# Design review: a nanobody against a Dehalococcoidia monooxygenase

An asparagine stood out in this site, a small polar side chain on a strand amid largely aromatic and aliphatic neighbours. It belonged to the target, an antibiotic biosynthesis monooxygenase from a Dehalococcoidia bacterium. Nothing here was measured: all structures and outcomes were computed.

Target sequence: MFVATNKLRTKKGRGHELEERFQRRSGVEQQEGFLGFEMWKLENTFAHEEYLIVTRWESKKAHHLWTRSEAFRSAHSGPRPDFLEGHPEFGGYDVRAASAPKRSLSV

Starting nanobody (VHH), numbered sequentially along its chain: DVQLVESGGGVVQPGGSLRLSCVASGYTFSPFIMGWYRQAPGKEREKVAHIYFDGYTEYADSAKGRFTISRDESKNTVYLQMNSLRPEDTAAYYCRAKLSYYDPPYWGQGTLVTVSS

Predicted structure:
Amino acid sequence: MFVATNKLRTKKGRGHELEERFQRRSGVEQQEGFLGFEMWKLENTFAHEEYLIVTRWESKKAHHLWTRSEAFRSAHSGPRPDFLEGHPEFGGYDVRAASAPKRSLSV
Amino acid sequence: DVQLVESGGGVVQPGGSLRLSCVASGYTFSPFIMGWYRQAPGKEREKVAHIYFDGYTEYADSAKGRFTISRDESKNTVYLQMNSLRPEDTAAYYCRAKLSYYDPPYWGQGTLVTVSS
């Protein structure tokens, strides 16, 4: 399992504009090997608002195929939004351990 | 304040070699993609090579087997080694950096490569 992250910062009071961009439809949910998307907002910031955009993939290959797709280019083209502050930081992670909650139902 | 500065262009005879360099500054190390593009007179800018954050490389068909993209993270530098140069390789060569999914790419000013006898 591979996880891609993008850390973004917004100007204070403008984080909702970033959140609104992620309410629109994306082609990522239809990509082969896609496992999930989450947006995390960092608590307790003062000068800016900070977010981590997290996508989960079955493999690094599945992620690479998506980043070279038309769906990716369409979703990530355009000018830099004026609410962003500083430079985004990309991270690629190989998942080495995971667990899931215990279920109360058998099947 | 992201800056990309290309160097290493020049005039070379057919069959010759050049090594282009792109020194990057103004961001944290390990961008998502670094690359080289070129634009010949009267033509559209085209991809030559990309190198991804994990070292994966890809090349345009015109570059495969002759050109090699590499990086030196300690120097914040990306290279394009160009071997077996041909007249059709004559172009301005541009460094491109894509720091994440969510910024547009940054471009250098270009370095001129001329292949002629």

The asparagine was target N6, and the binder met it with Y101 and Y102 of CDR3. Nearby, binder D103 formed a salt bridge with target R80. F32 of CDR1 lay against target T67 and F90, while CDR2 reached target F2, K60, H64 and F90. Each candidate was made from the running best and compared with it.

## CDR2 and its partners in CDR3

The first candidate was Y56R/L99W. In CDR2, Y56 had rested against target H64, and in CDR3, L99 had rested against target H87. The prediction for this pair was a probable impairment, and a large one. No reliable pose emerged, so contacts could not show whether the new charge or the added bulk was responsible.

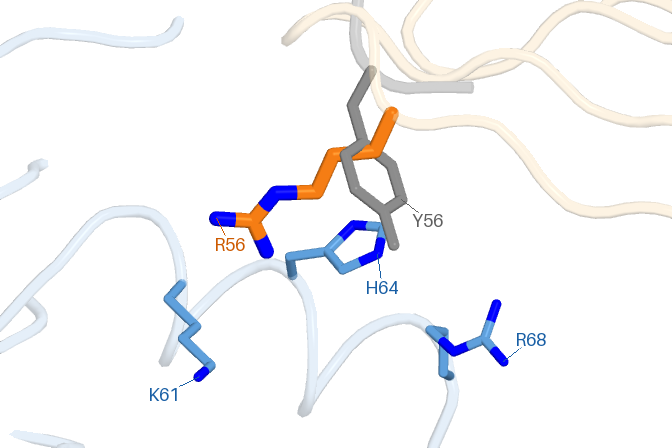
Y56R is shown near target K61, H64 and R68, with the old side chain in gray, the new one in orange and target residues in blue. Here and below, any dashes link polar atoms that lie close in one sampled model; a bond that most other predictions lack is treated as absent in the text.

F53Y/Y102F added a hydroxyl in CDR2 and removed one in CDR3. F53 had touched target F2 and F90, and Y102 had touched target N6, L8, F22 and H76. In the model, the variant looked like neither a better nor a worse binder than the running best, and it was set aside. Both rings kept their partners, and F102 also reached target I53. This suggested that the rings mattered more than the hydroxyls, although opposing effects could have cancelled.

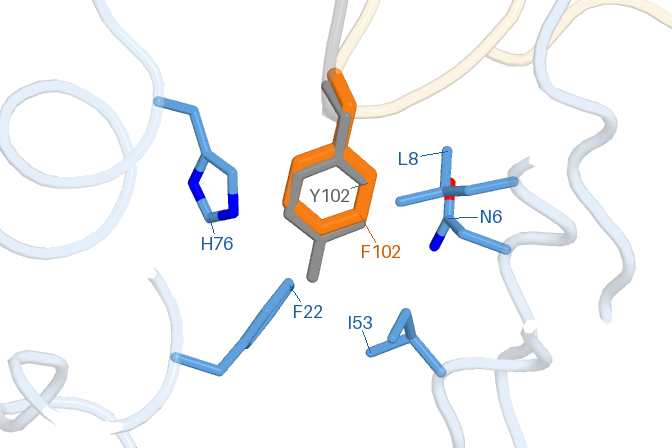
Y102F is shown among target N6, L8, F22, I53 and H76.

Y52F/F53Y/K98L changed the CDR2 rings lying against target H64 (Y52) and target F2 and F90 (F53), along with a CDR3 lysine that had no stable partner. Predicted binding became tighter, and this became the running best. F52 stayed on target H64, Y53 kept only target F90, and L98 grazed target F72. Binder S100 gained a hydrogen bond to target N6, F32 reached target H63 and L99 reached target P88, while Y102 left target H76. Removing a charge near a hydrophobic surface may have helped CDR3 settle, but no replacement was tested alone.

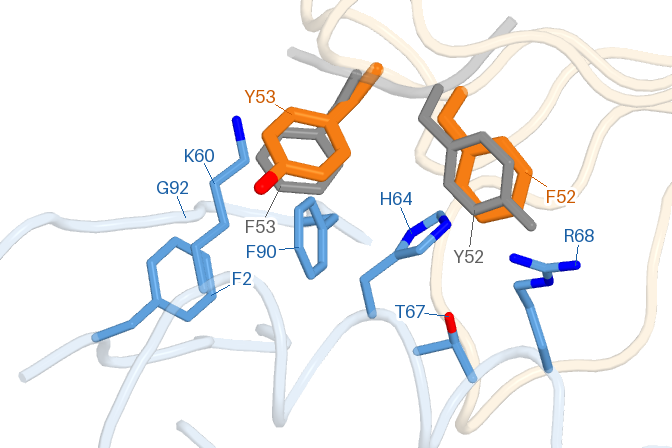
F53Y and Y52F are shown with target residues including F2, H64 and F90.

## CDR1 and CDR3 around target H87

G26A/T28I altered CDR1, where the backbone of G26 had hydrogen-bonded to target H87 and T28 had brushed the same histidine. The computed verdict was a probable improvement by a wide margin, and both replacements were carried forward. Neither new residue held a steady contact, and the only gain was binder Y101 packing against target H63. The contacts did not explain so large an effect. Alanine and isoleucine may have favored a useful loop shape.

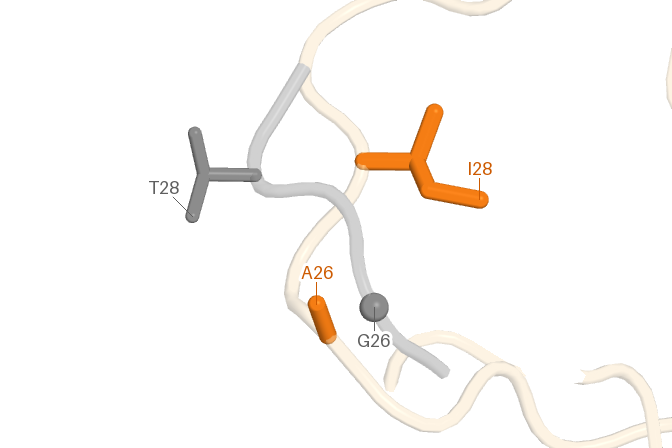
G26A and T28I are shown with no target residue close enough to draw.

In Y27I/S100T/Y106W, the CDR1 tyrosine had only skimmed target H87. In CDR3, S100 had hydrogen-bonded to target N6 and touched target P88, and Y106 had leaned on target R80. The modelled variant looked like a far worse binder than the running best. I27 and W106 kept the old partners, while T100 touched target N6, P88 and E89 without the hydrogen bond. Binder F32 and L98 gained contacts, but L99, Y101 and Y102 lost target H87, H63 and L8, respectively. Threonine's extra methyl may have nudged the loop out of place, though the other replacements could have contributed.

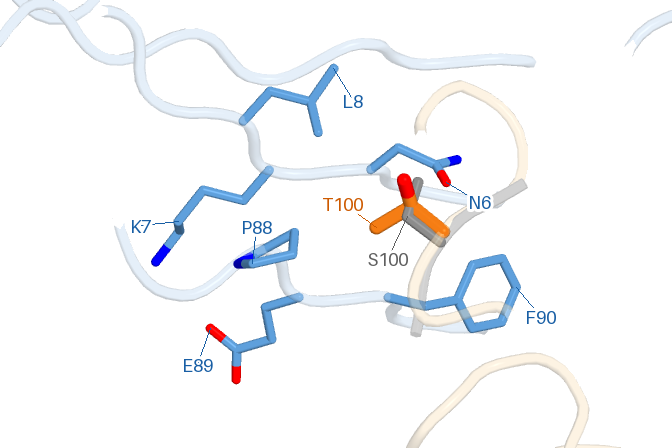
S100T is shown with target residues including N6, P88 and E89.

F52V/L99D shrank the CDR2 ring on target H64 and put an acid in place of the CDR3 leucine on target H87 and P88. With these introduced, expected binding was much looser. The complex could not be modelled with confidence. Both replacements removed nonpolar surface, and burying a carboxylate against a proline would plausibly have been costly.

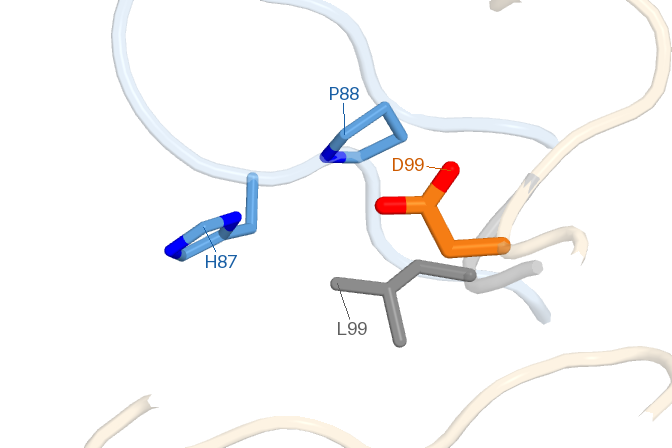
L99D is shown beside target H87 and P88.

## The aromatic surface around target N6 and F90

S30P/Y102W replaced a CDR1 serine at the edge of target F90 and the CDR3 tyrosine nestled among target N6, L8, F22 and I53. The prediction was a probable impairment, and a severe one. No dependable pose was found. Position 102 had accepted phenylalanine, so the larger indole may have exceeded the available space, but proline could equally have distorted CDR1.

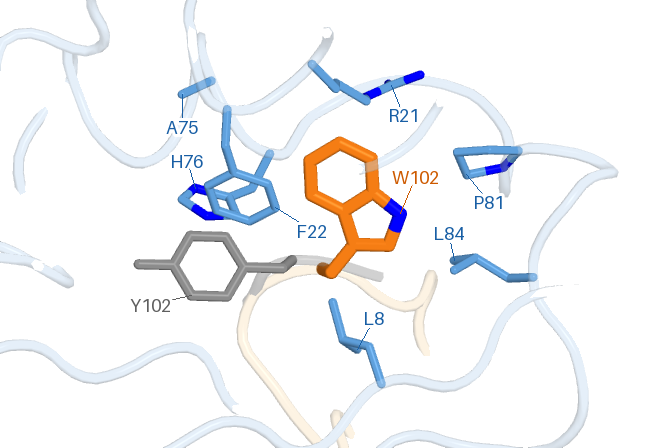
Y102W is shown with target residues including L8, F22, H76 and L84.

F32I/Y53F/Y101W involved every CDR. F32 had covered target H63, T67 and F90, and Y53 had also touched target F90. Y101 had hydrogen-bonded to target N6, H63 and, through the backbone, H76, with its ring among target W66, F72 and F90. This variant looked like a much weaker binder than the running best in the prediction. Its placement was too uncertain to read contacts from. Phenylalanine had served at position 53 in the starting design, so suspicion fell mainly on the other replacements.

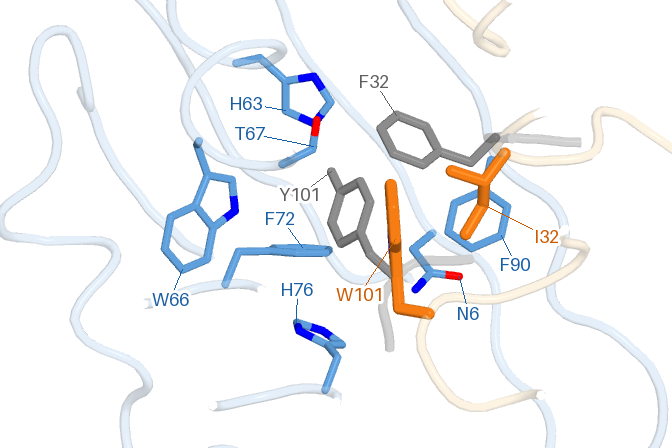
Y101W and F32I are shown with target residues including N6, H63, W66, T67 and F90.

Y27F/Y53P changed the CDR1 tyrosine that grazed target H87 and the CDR2 tyrosine on target F90. Computed binding loosened greatly, and no trustworthy pose remained. Proline seemed the likelier cause, since it removed the ring shared by phenylalanine and tyrosine and also constrained the backbone, but its effect was not isolated.

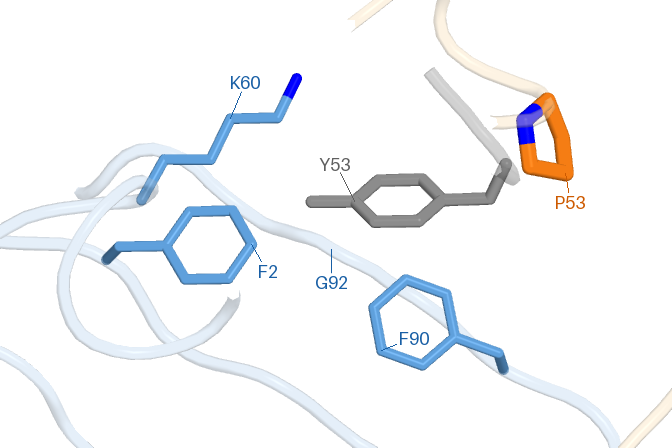
Y53P is shown near target F2, K60, F90 and G92.

F32L/Y106P removed the CDR1 ring on target H63, T67 and F90 and the CDR3 ring on target R80. The model pointed to a probable, large impairment. The pose shifted, with L32 against target T67, F72 and F90 and P106 lacking a stable partner. Binder S30 picked up target E89 and F90, but Y101 lost target H63 and W66. Either ring may have helped hold the nanobody at an angle that seated Y101.

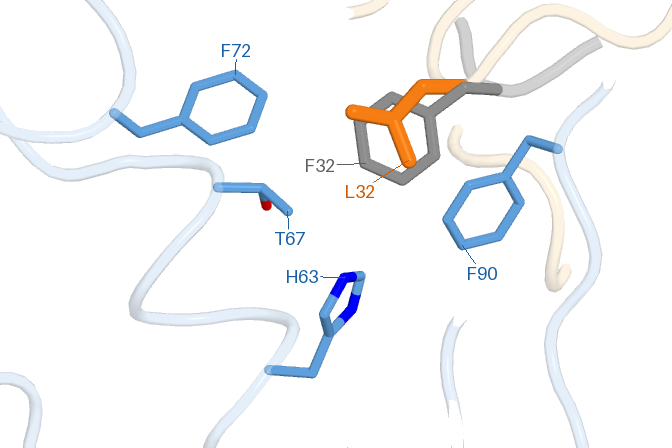
F32L is shown among target H63, T67, F72 and F90.

L99I/Y101W stayed within CDR3, changing the leucine on target H87 and P88 and the tyrosine whose hydrogen bonds linked target N6 and H63. As modelled, it looked like a far poorer binder than the running best. There was no convincing pose to inspect. Tryptophan lacked the tyrosine's hydroxyl, and isoleucine branched closer to the backbone than leucine, so either could have disturbed the loop's fit.

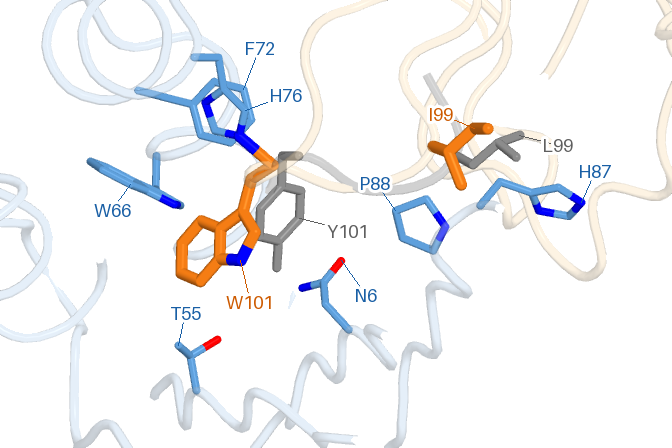
Y101W and L99I are shown with target residues including N6, W66, H87 and P88.

## The target's R80 loop and the adjoining pocket

F29R/D103L replaced a CDR1 phenylalanine that lightly touched target F90 and the CDR3 aspartate that lay on target P88 and formed the salt bridge with target R80. Predicted binding tightened, and the candidate became the running best. R29 only brushed target E89, whereas L103 settled among target L8, P81, L84 and P88. Binder F32 gained target F72 and L98 gained target H76, while Y101 exchanged its packing on that histidine for a backbone-to-backbone hydrogen bond. Filling the nonpolar patch was plausibly worth more than the salt bridge, though R29 may have contributed.

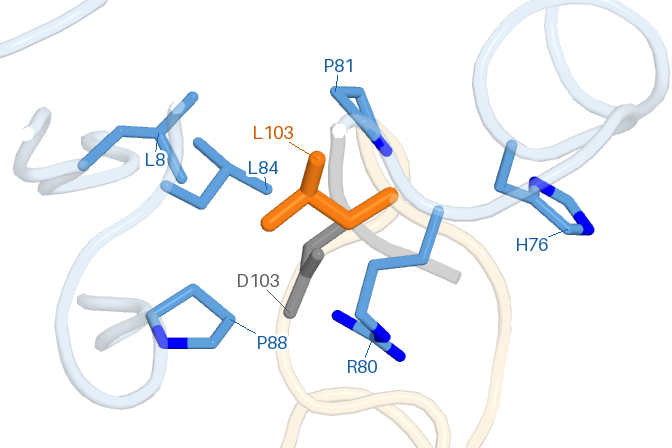
D103L is shown with target L8, H76, R80, P81, L84 and P88.

F32L/Y53H altered the CDR1 and CDR2 rings that shared target F90, with F32 also spanning target H63, T67 and F72. The computed result was a probable impairment of large size. L32 retained only target F72 and F90, and H53 stayed on target F90. Binder D54 lost its salt bridge to target K60, and Y101 now bonded to target N6 through a backbone hydrogen bond instead. Leucine appeared to cover this surface less well than phenylalanine, though it was never tried alone.

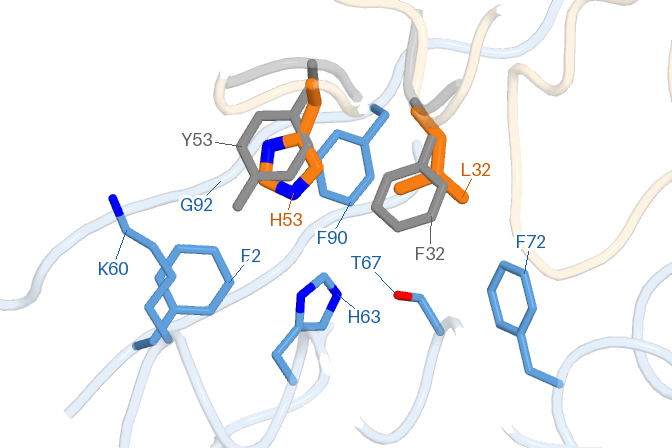
F32L and Y53H are shown with target residues including K60, H63, T67, F72 and F90.

S30R/Y101W changed the CDR1 serine bordering target F90 and the CDR3 tyrosine that bonded to target N6 and H63 and lay against target W66, F72 and F90. The variant looked like a worse binder than the running best, although the predicted loss was smaller than for the earlier Y101W candidates. R30 still only grazed target F90. W101 stayed in the pocket, kept the backbone bond to target H76 and reached target A4, but it lost target W66 and the hydrogen bonds to target N6 and H63. The pocket thus seemed able to hold an indole, at the price of its polar contacts.

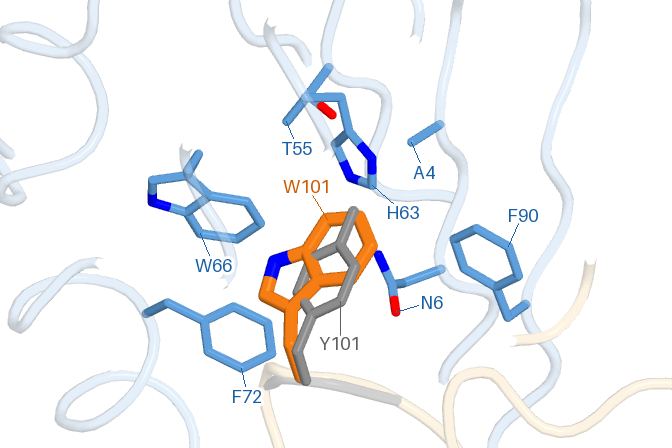
Y101W is shown with target residues including A4, N6, H63 and W66.

L103D/P104D put adjacent acids into CDR3. L103 had filled the patch of target L8, P81, L84 and P88, and P104 had lain on target P79 and R80, with a backbone hydrogen bond to the arginine. Expected binding became far looser. D103 regained the salt bridge to target R80 but lost target L8, P81 and L84, while D104 bonded to the arginine's backbone and left target P79. This supported the inference that nonpolar packing mattered more here than charge pairing, although losing proline's rigidity could also have hurt.

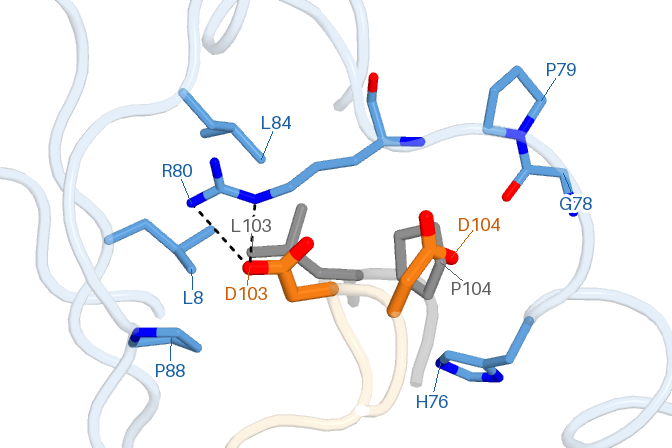
L103D and P104D are shown with target residues including L8, P79, R80 and L84.

L99T/S100P/Y106F changed CDR3 where L99 had touched target H87 and P88, S100 had hydrogen-bonded to target N6, and Y106 had hydrogen-bonded to target R80. The forecast was a probable impairment, again a large one. T99 kept target P88 and made a backbone hydrogen bond to target R80, but left target H87. P100 lay against target N6, L8 and P88, and F106 against target R80, each without the former hydrogen bond. Binder Y101 also lost its bond to target N6. New packing apparently did not make up for the lost polar contacts.

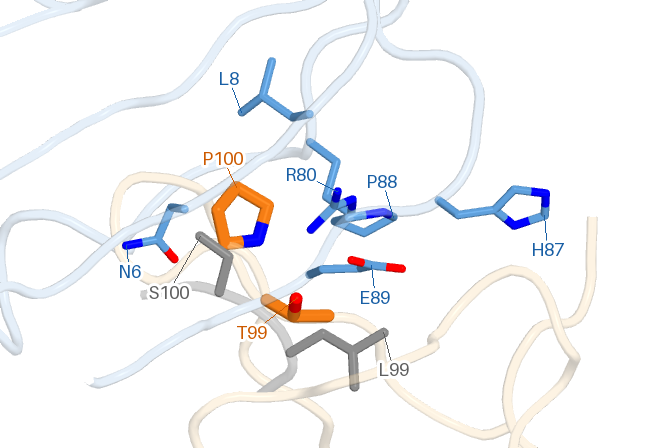
S100P and L99T are shown with target residues including N6, R80, H87 and P88.

## The interface as a whole

The best design overall was the F29R/D103L candidate, which carried G26A/T28I/F29R/Y52F/F53Y/K98L/D103L relative to the start. It was predicted to bind far better than the starting nanobody, and its interface was modelled with confidence.

Final sequence: DVQLVESGGGVVQPGGSLRLSCVASAYIRSPFIMGWYRQAPGKEREKVAHIFYDGYTEYADSAKGRFTISRDESKNTVYLQMNSLRPEDTAAYYCRALLSYYLPPYWGQGTLVTVSS

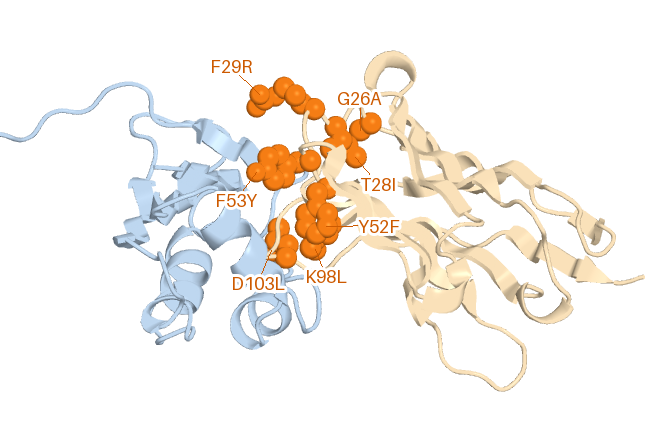
The whole final complex is shown with the target in pale blue, the binder in pale orange and the side chains that differ from the start as orange spheres.

The predictions favored a CDR3 that offered hydrogen bonds within a nonpolar surround. At its centre were serine at 100, bonded to target N6, and tyrosine at 101, bonded to target N6 and H63. Around them the favored residues were leucine at 99 on target H87 and P88, tyrosine or phenylalanine at 102 toward target F22 and I53, and leucine at 103 in the patch around target L8 and L84. Binder P104 and Y106 held target R80 without needing an acid.

Outside CDR3, the predictions favored phenylalanine at 32 and aromatic rings at 52, 53 and 56, facing target F90 and the helix bearing target H64. Binder D54 and E58 paired with target K60 and R68. Alanine at 26 and isoleucine at 28 were favored together despite making no steady contact.

The disfavored changes all came in combinations, so each warning remained an inference. The predictions argued against tryptophan at 101 or 102, acids at 99, 103 or 104, aliphatic side chains at 32, new prolines in the binding loops, and replacements that gave up the hydrogen bonds to target N6.